# Shaping a nanobody against a Brochothrix UPF0178 protein

The target is the Brochothrix UPF0178 protein BTBSAS_180034: MFNGRSYPAVTDVIVDADACPVKEEVAEIAANFNIPVVYVASYNHFSINRSGNWVYVDTMKEAADMKIVNLAKRTTLVITQDIGLASLLLAKAALVINQYGVIYDENTIDGSLERRYLAAKQRRQGVHSKGPKAFTFENRLDFKKRFVSYLETME

The starting binder is a nanobody: QVQLVETGGGLVQPGGSLRLSCTASGFSIGLREMNWVRQAPGKGLEWLSGITGFLLFTYYADSVKGRFTISRDNAKNTLYLQMNSLQPDDTAVYFCARGGGPFLGFDFAYWGQGTQVTVSS

Backbone model:
């Protein structure tokens, strides 16, 4: 249960922003720790009145993934819902978390990829899985708790 | 140099209460997640509770939820654990620790020396 792992310091945060429900929470919390945040989004999600450091890329998914991988450093915390992108970042970033603040690791990524494969296979066979659940206030609070814990620990 | 010193342990009867203190030096406890952990005789370490500096989030293991309360006094640089309704199986050495709790795999870099709590009739 108790491992003496030492995480690297977090010096910056990158948000895979196109479908991220916690963009404001990230900004609020990272500002408390004086940690810069970069939001990466496609041009079809462009908005003039957004605050923060936004990087816009071509609408192709691979463009956003490549940009995030190129920007991430050993001291970067990345937030993404995309398990494929998270898999690419495990060896490069300090930490990769989802919209719930849950850490991606090799074991959880392997299990999640298998579930996606099985769900896709079931859909081809006419078996339907449940759609995604709405992002609740409790989900938002849980993200905040985890994100604060990470930034206070990874100095 | 980071130091953590626990005090407040002792002998208490079942159903009784104790408050443990952990005085920190070398850093401000209001800026770091702090945790309580215990080790019962012949057993492994058990995480009990944690508190964040920013936004004051608190967490509890199921085994102590409702009976134990974590808090702190930033002016005294001191972390507390209020323990109520104590039972014999709460007998353990209690440590405070700085580092990641349940969300970071209990990655504690700094520990105190511990304080003994004994619950016996």
């Amino acid at each position: 249960m108790f491992n003496g792992r030492s995480y690297p310091a977090v010096t910056d945060v990158i948000v895979d922003a196109d479908a991220c429900p916690v963009k404001e929470e990230v900004a609020e919390i990272a500002a408390n720790f004086n940690i810069p945040v970069v939001y990466v989004a496609s041009y079809n999600h462009f908005s003039i009145n957004r605050s923060g450091n936004w990087v816009y890329v071509d609408t192709m998914k691979e463009a956003a993934d490549m940009k995030i991988v190129n920007l991430a450093k050993r001291t970067t915390l990345v937030i993404t819902q995309d398990i494929g992108l998270a898999s690419l970042l495990l060896a490069k970033a300090a930490l990769v978390i989802n919209q719930y603040g849950v850490i991606y690791d090799e074991n959880t990524i392997d299990g999640s990829l298998e579930r996606r494969y099985l769900a896709a296979k079931q859909r081809r066979q006419g078996v339907h899985s449940k759609g995604p659940k709405a992002f609740t206030f409790e989900n938002r609070l849980d993200f905040k708790k985890r994100f604060v814990s990470y930034l206070e620990t990874m100095e | 140099q980071v130091q953590l010193v626990e005090t407040g342990g002792g002998l208490v009867q079942p159903g009784g209460s104790l408050r443990l203190s952990c005085t920190a030096s070398g850093f401000s406890i209001g800026l770091r997640e702090m945790n309580w952990v215990r080790q019962a005789p012949g057993k492994g370490l058990e995480w009990l509770s944690g508190i964040t500096g920013f936004l004051l989030f608190t967490y509890y293991a199921d085994s102590v939820k409702g009976r134990f309360t974590i808090s702190r006094d930033n002016a005294k640089n001191t972390l507390y654990l209020q323990m109520n309704s104590l039972q014999p199986d709460d007998t353990a050495v209690y440590f405070c620790a700085r580092g990641g709790g349940p969300f970071l795999g209990f990655d504690f870099a700094y520990w105190g020396q511990g304080t003994q709590v004994t619950v016996s009739s």

The site is largely helical, taking in target Ile29, Asn32 and Phe33 and the stretch from Leu141 to Glu155, along with the target's N-terminal loop. Numbering runs sequentially along each chain and follows no antibody scheme.

Every structure and outcome here is computed, with nothing measured. Each variant is compared with the reference, the best design so far. Replacements are always in the binder, and target residues are marked as such.

## 1. Phe54→Lys and Phe103→Trp

Do Phe54→Lys and Phe103→Trp make a better binder? No, the prediction is a far poorer one, with no reliable pose. In the reference, Phe54 of CDR2 rests against target Ile29, Asn32, Phe33 and Val148, while Phe103 of CDR3 meets target Lys145, Arg146 and Tyr150. Charge on a mostly nonpolar patch or an oversized ring could be responsible.

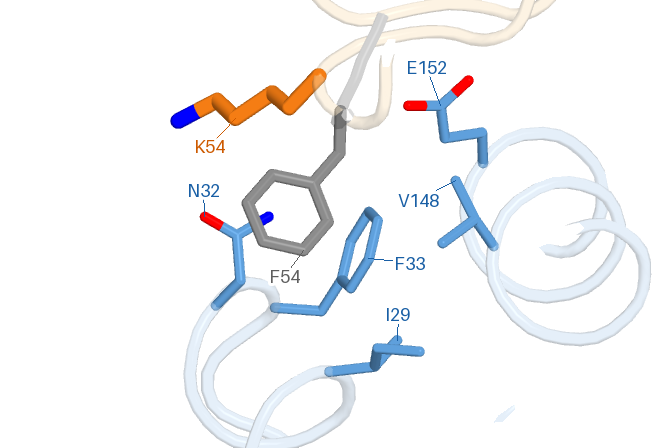
Phe54→Lys is overlaid near target Ile29, Phe33 and Val148, with the old side chain gray, the new one orange and target residues blue. Each close-up shows one of several predicted models, with close polar atoms joined by dashes; the text follows the consensus of the predictions, so the two can differ.

## 2. Leu55→Val

Does Leu55→Val favour binding or disfavour it? It strongly disfavours predicted binding. Leu55 in CDR2 only grazes target Lys144 and Val148, yet the shorter valine leaves the binder without a convincing placement. Such light contacts do not explain the loss.

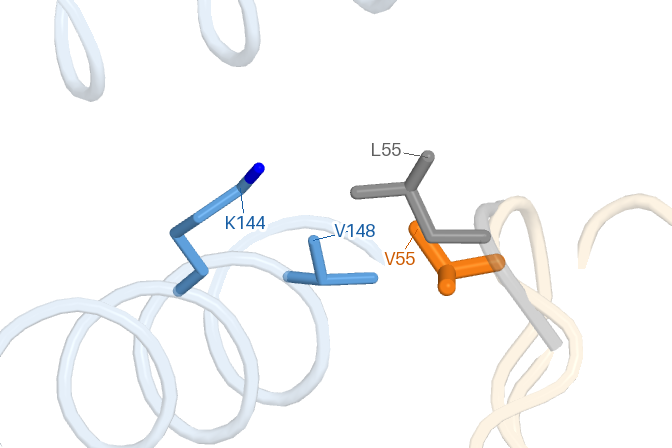
Leu55→Val is overlaid on the reference pose beside target Lys144 and Val148.

## 3. Gly53→Lys

How does Gly53→Lys alter the interaction? The modelled interaction is greatly diminished, and the pose becomes uncertain. Gly53 in CDR2 hydrogen-bonds through its backbone to target Glu152, a close approach that probably leaves little room for a side chain.

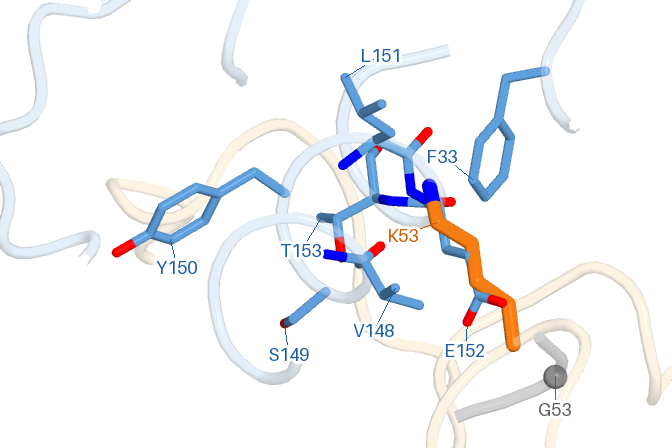
Gly53→Lys is overlaid near target Val148, Ser149 and Glu152.

## 4. Phe103→Leu

Should we keep or toss Phe103→Leu? Toss it: predicted binding worsens sharply, and no dependable pose emerges. Leucine remains hydrophobic, so the fit against target Lys145, Arg146 and Tyr150 seems to depend on phenylalanine's size and flat shape.

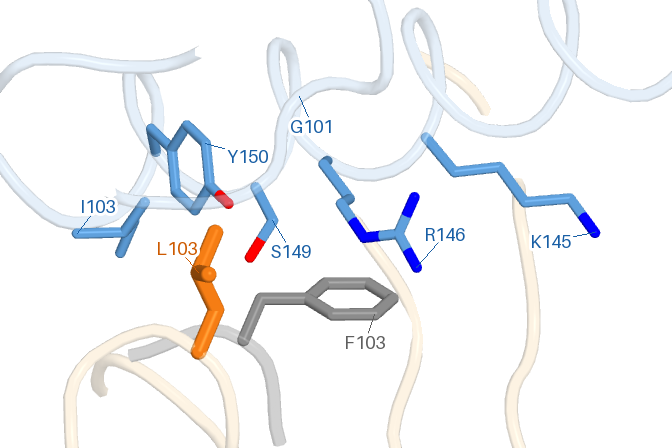
Phe103→Leu is overlaid beside target Lys145, Arg146 and Tyr150.

## 5. Glu33→Asn and Phe57→Gln

Do Glu33→Asn and Phe57→Gln affect binding? They seem to: computed binding weakens greatly, with no trustworthy pose. Glu33 of CDR1 hydrogen-bonds to target Ser149, and Phe57 of CDR2 covers target Leu141, Lys144 and Lys145. Polar glutamine may suit that leucine and the lysines' hydrocarbon stems poorly, but neither replacement is tested alone.

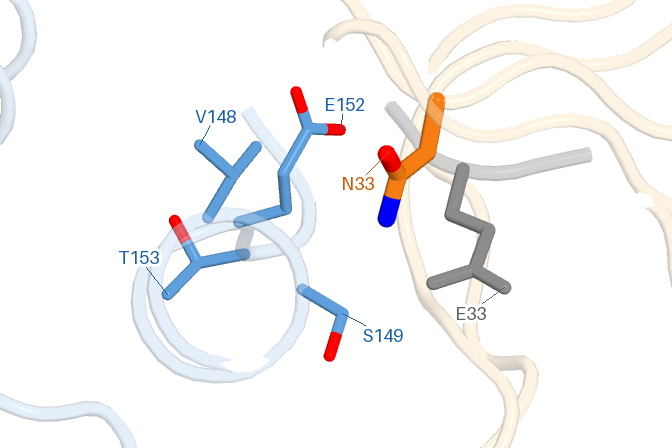
Glu33→Asn appears with target Val148, Ser149, Glu152 and Thr153.

## 6. Tyr59→Glu and Phe103→Leu

Is the variant with Tyr59→Glu and Phe103→Leu better than the reference? No, it is predicted to be far poorer and cannot be placed reliably. It gives up the rings of Phe103 and of Tyr59, a CDR2 residue that lies against target Lys145 and hydrogen-bonds to its backbone. Since Phe103→Leu is damaging alone, we learn only that glutamate does not rescue it.

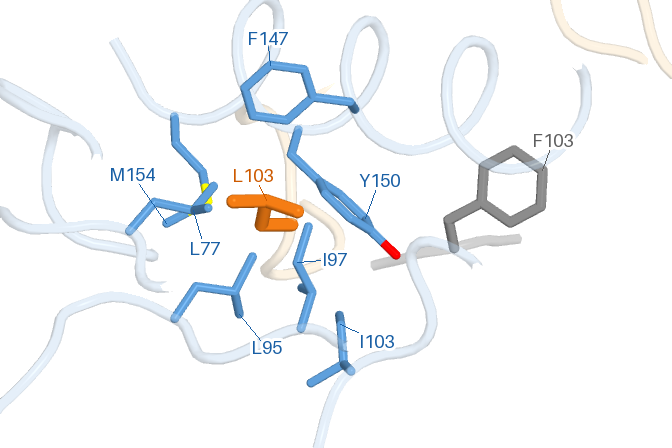
Phe103→Leu is overlaid among target Leu95, Ile103, Phe147 and Tyr150.

## 7. Arg32→Lys

Does Arg32→Lys favour or disfavour binding? It favours predicted binding, and this variant becomes the reference. Arg32 in CDR1 presses against target Glu155 and forms a salt bridge with it, whereas lysine keeps the charge but only brushes target Glu152 and Glu155. The contacts do not account for the gain.

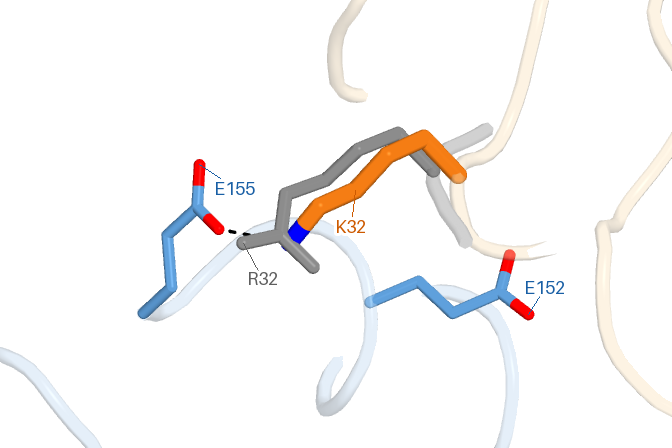
Arg32→Lys is shown beside target Glu152 and Glu155.

## 8. Glu33→Leu

What does Glu33→Leu do to the interaction? It enhances the modelled interaction and is carried forward alongside Lys32. Glutamate hydrogen-bonds to target Ser149 but sits near the like charge of target Glu152. Leucine nestles against both and preserves the backbone hydrogen bond to target Glu152, plausibly trading repulsion for nonpolar contact.

Elsewhere, Phe57 reaches target Val148, Leu104 reaches target Leu95, and the Thr58 backbone hydrogen-bonds to target Lys145, while Phe108 leaves target Phe2.

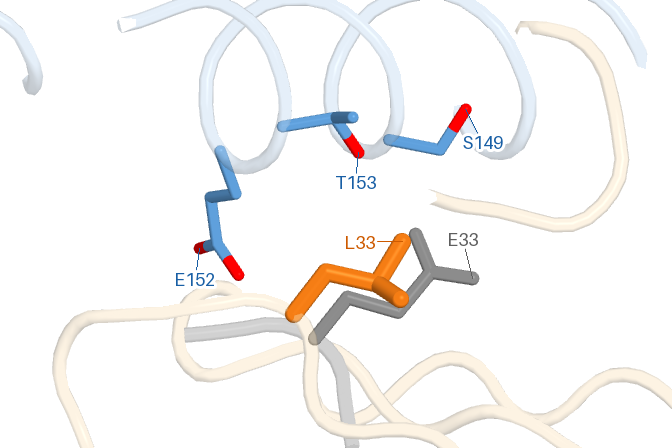
Glu33→Leu appears with target Ser149, Glu152 and Thr153.

## 9. Leu104→Gln

Is Leu104→Gln one to keep or to toss? Toss it, since binding is expected to be much worse. Leu104 in CDR3 sits among target Tyr7, Leu95, Ile103, Tyr150, Thr153 and Met154. Glutamine adds a hydrogen bond to the backbone of target Ser149 but loses target Leu95, Ile103 and Met154. That bond apparently cannot repay the lost hydrophobic contact.

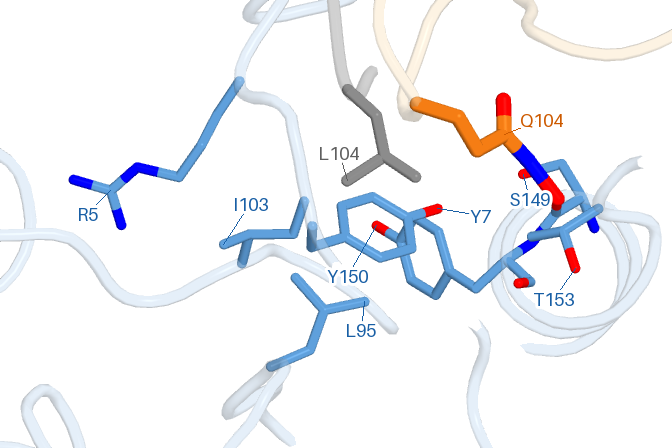
Leu104→Gln is shown among target Tyr7, Leu95, Ser149 and Tyr150.

## 10. Gly53→Pro and Phe103→Arg

Do Gly53→Pro and Phe103→Arg make a difference? Apparently so: predicted binding falls steeply, leaving no credible pose. Proline restricts the backbone and lacks an amide hydrogen, which could break the bond to target Glu152. Arginine puts positive charge where Phe103 meets target Arg146, Ser149 and Tyr150. Either might be enough.

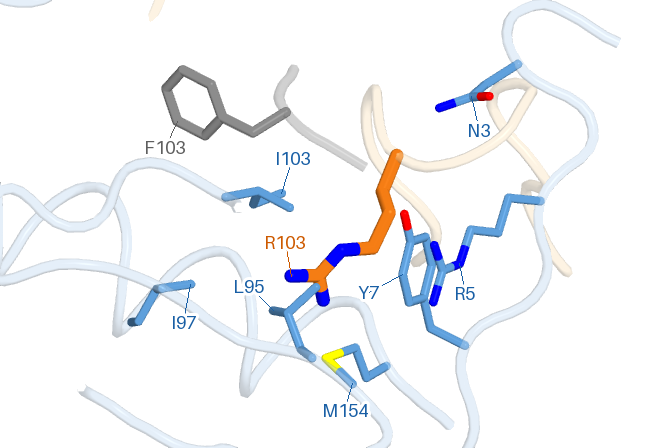
Phe103→Arg is overlaid near target Tyr7, Leu95, Ile103 and Met154.

## 11. Lys32→Thr

Does Lys32→Thr give a better binder? No, it gives a far poorer one in the prediction, with an unresolved pose. Lysine's faint contacts with target Glu152 and Glu155 hardly explain this. Since arginine also supports a pose, a long, positive side chain may matter near these acids.

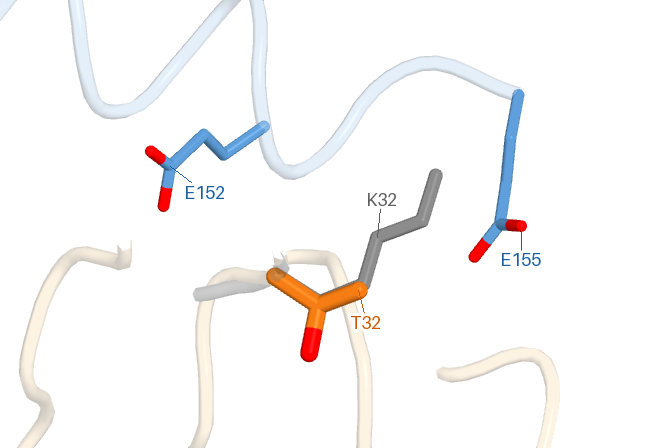
Lys32→Thr is overlaid beside target Glu152 and Glu155.

## 12. Gly99→Ala

Is binding favoured or disfavoured by Gly99→Ala? Computed binding is heavily disfavoured. Both residues at this CDR3 position merely skim target Thr153 and Glu155. Thr52 gains contact with target Ser149, while Leu33 no longer rests against target Glu152. These small shifts explain little, though the loop may need glycine's flexibility.

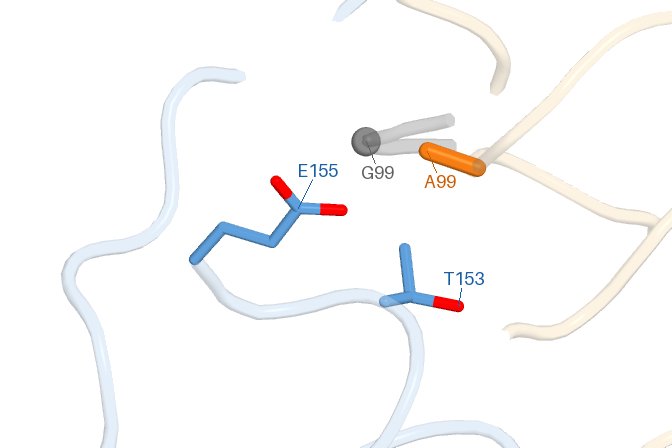
Gly99→Ala appears beside target Thr153 and Glu155.

## 13. Tyr59→Asp and Leu104→Val

How do Tyr59→Asp and Leu104→Val change the interaction? The predicted interaction is diminished. Aspartate forms a salt bridge with target Lys145 but gives up the hydrogen bond to its backbone. Valine touches target Ser149, Tyr150 and Thr153 but no longer reaches target Tyr7, Leu95, Ile103 or Met154. Among other shifts, Phe57 loses target Leu141 and Val148. Valine's shorter reach is a plausible cause, though the pairing leaves that open.

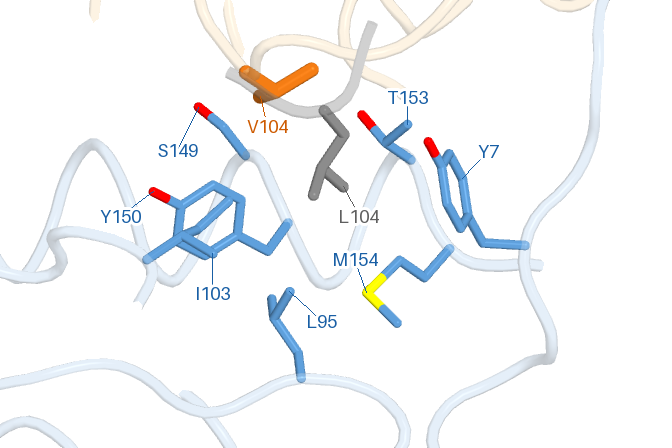
Leu104→Val is shown among target Tyr7, Leu95, Tyr150 and Met154.

## 14. Phe54→Val and Ala109→His

Do we keep or toss Phe54→Val with Ala109→His? Keep them: predicted binding improves, and both enter the reference. Valine loses target Ile29 but retains target Asn32, Phe33 and Val148, plus the backbone hydrogen bond to target Glu152. Position 109 in CDR3 makes no lasting target contact before or after.

Leu31 now meets target Phe33, and Leu33 adds a backbone-to-backbone hydrogen bond with target Glu152. A smaller residue at 54 may let CDR1 settle closer, but neither replacement can take the credit alone.

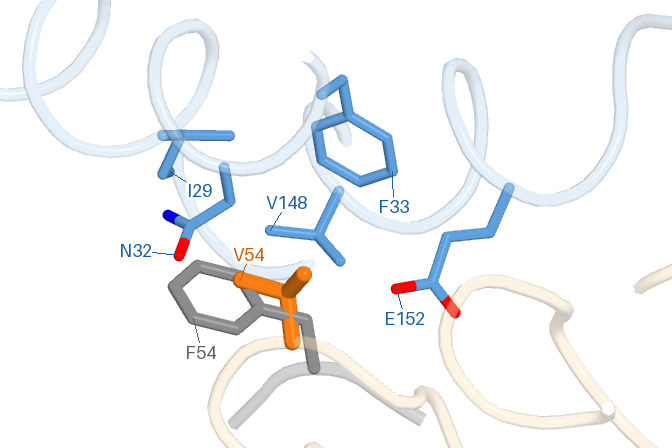
Phe54→Val appears with target Ile29, Asn32, Phe33 and Val148.

## 15. Phe103→Leu and Phe106→Leu

Is binding affected by Phe103→Leu and Phe106→Leu? It seems so: modelled binding is much weaker. Phe103 lies against target Arg146, Ser149 and Tyr150, whereas leucine scarcely reaches that serine. Position 106 in CDR3 exchanges a glancing touch on target Phe2 for contact with target Tyr7. Tyr59 gains a hydrogen bond to target Ser149, but Leu33 loses its contact there and its newly added backbone bond. Given variant 4, the missing ring at 103 is the likelier cause.

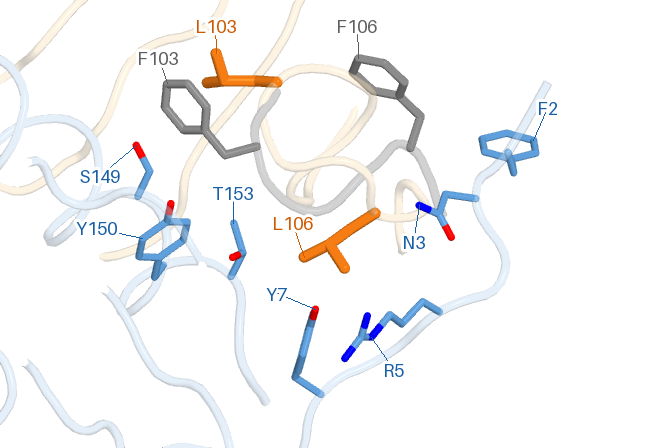
Phe103→Leu and Phe106→Leu are shown with target Phe2, Tyr7, Ser149 and Tyr150.

## 16. Gly53→Thr

Is the Gly53→Thr variant a better binder than the reference? No, it is predicted to be far poorer, with no secure placement. As with lysine, a side chain probably crowds the spot where the backbone bonds to target Glu152.

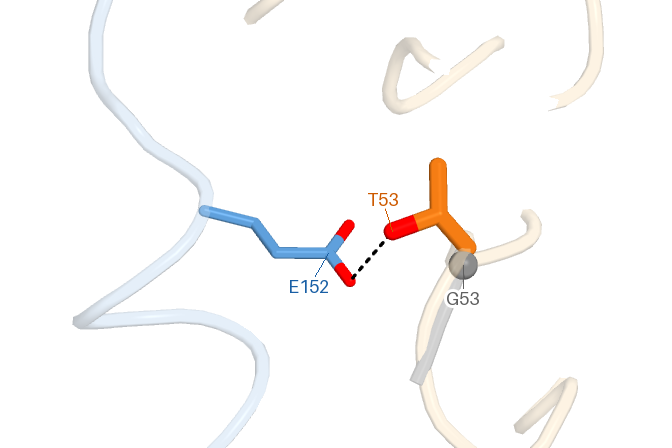
Gly53→Thr appears beside target Glu152.

## What this target wants

The best design overall comes from variant 14 and carries Arg32→Lys, Glu33→Leu, Phe54→Val and Ala109→His. Its interface is modelled with confidence, and it is predicted to bind far better than the start.

Its sequence is: QVQLVETGGGLVQPGGSLRLSCTASGFSIGLKLMNWVRQAPGKGLEWLSGITGVLLFTYYADSVKGRFTISRDNAKNTLYLQMNSLQPDDTAVYFCARGGGPFLGFDFHYWGQGTQVTVSS

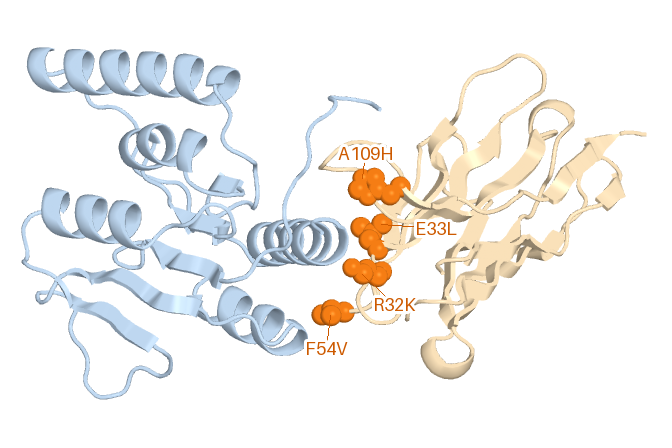
The final complex shows the target in pale blue and the binder in pale orange, with side chains that differ from the start as orange spheres.

The predictions favour nonpolar side chains of fitting size. In CDR3, that means phenylalanine at 103 against target Arg146 and Tyr150, and leucine at 104 reaching target Leu95 and Met154. In CDR2, valine suffices at 54, at least alongside His109, and leucine is preferred to valine at 55. Phe57 and Tyr59 cover target Lys145, though neither is tested alone.

Around the target's acidic end, the predictions favour backbone hydrogen bonds from Leu33, Gly53 and Val54 to target Glu152, with positive charge nearby: Lys32 and Arg98 both form salt bridges with target Glu155 in the final model. They argue against an acid at binder position 33, side chains at 53 or 99, threonine at 32, losing the phenyl ring at 103, and a polar residue at 104.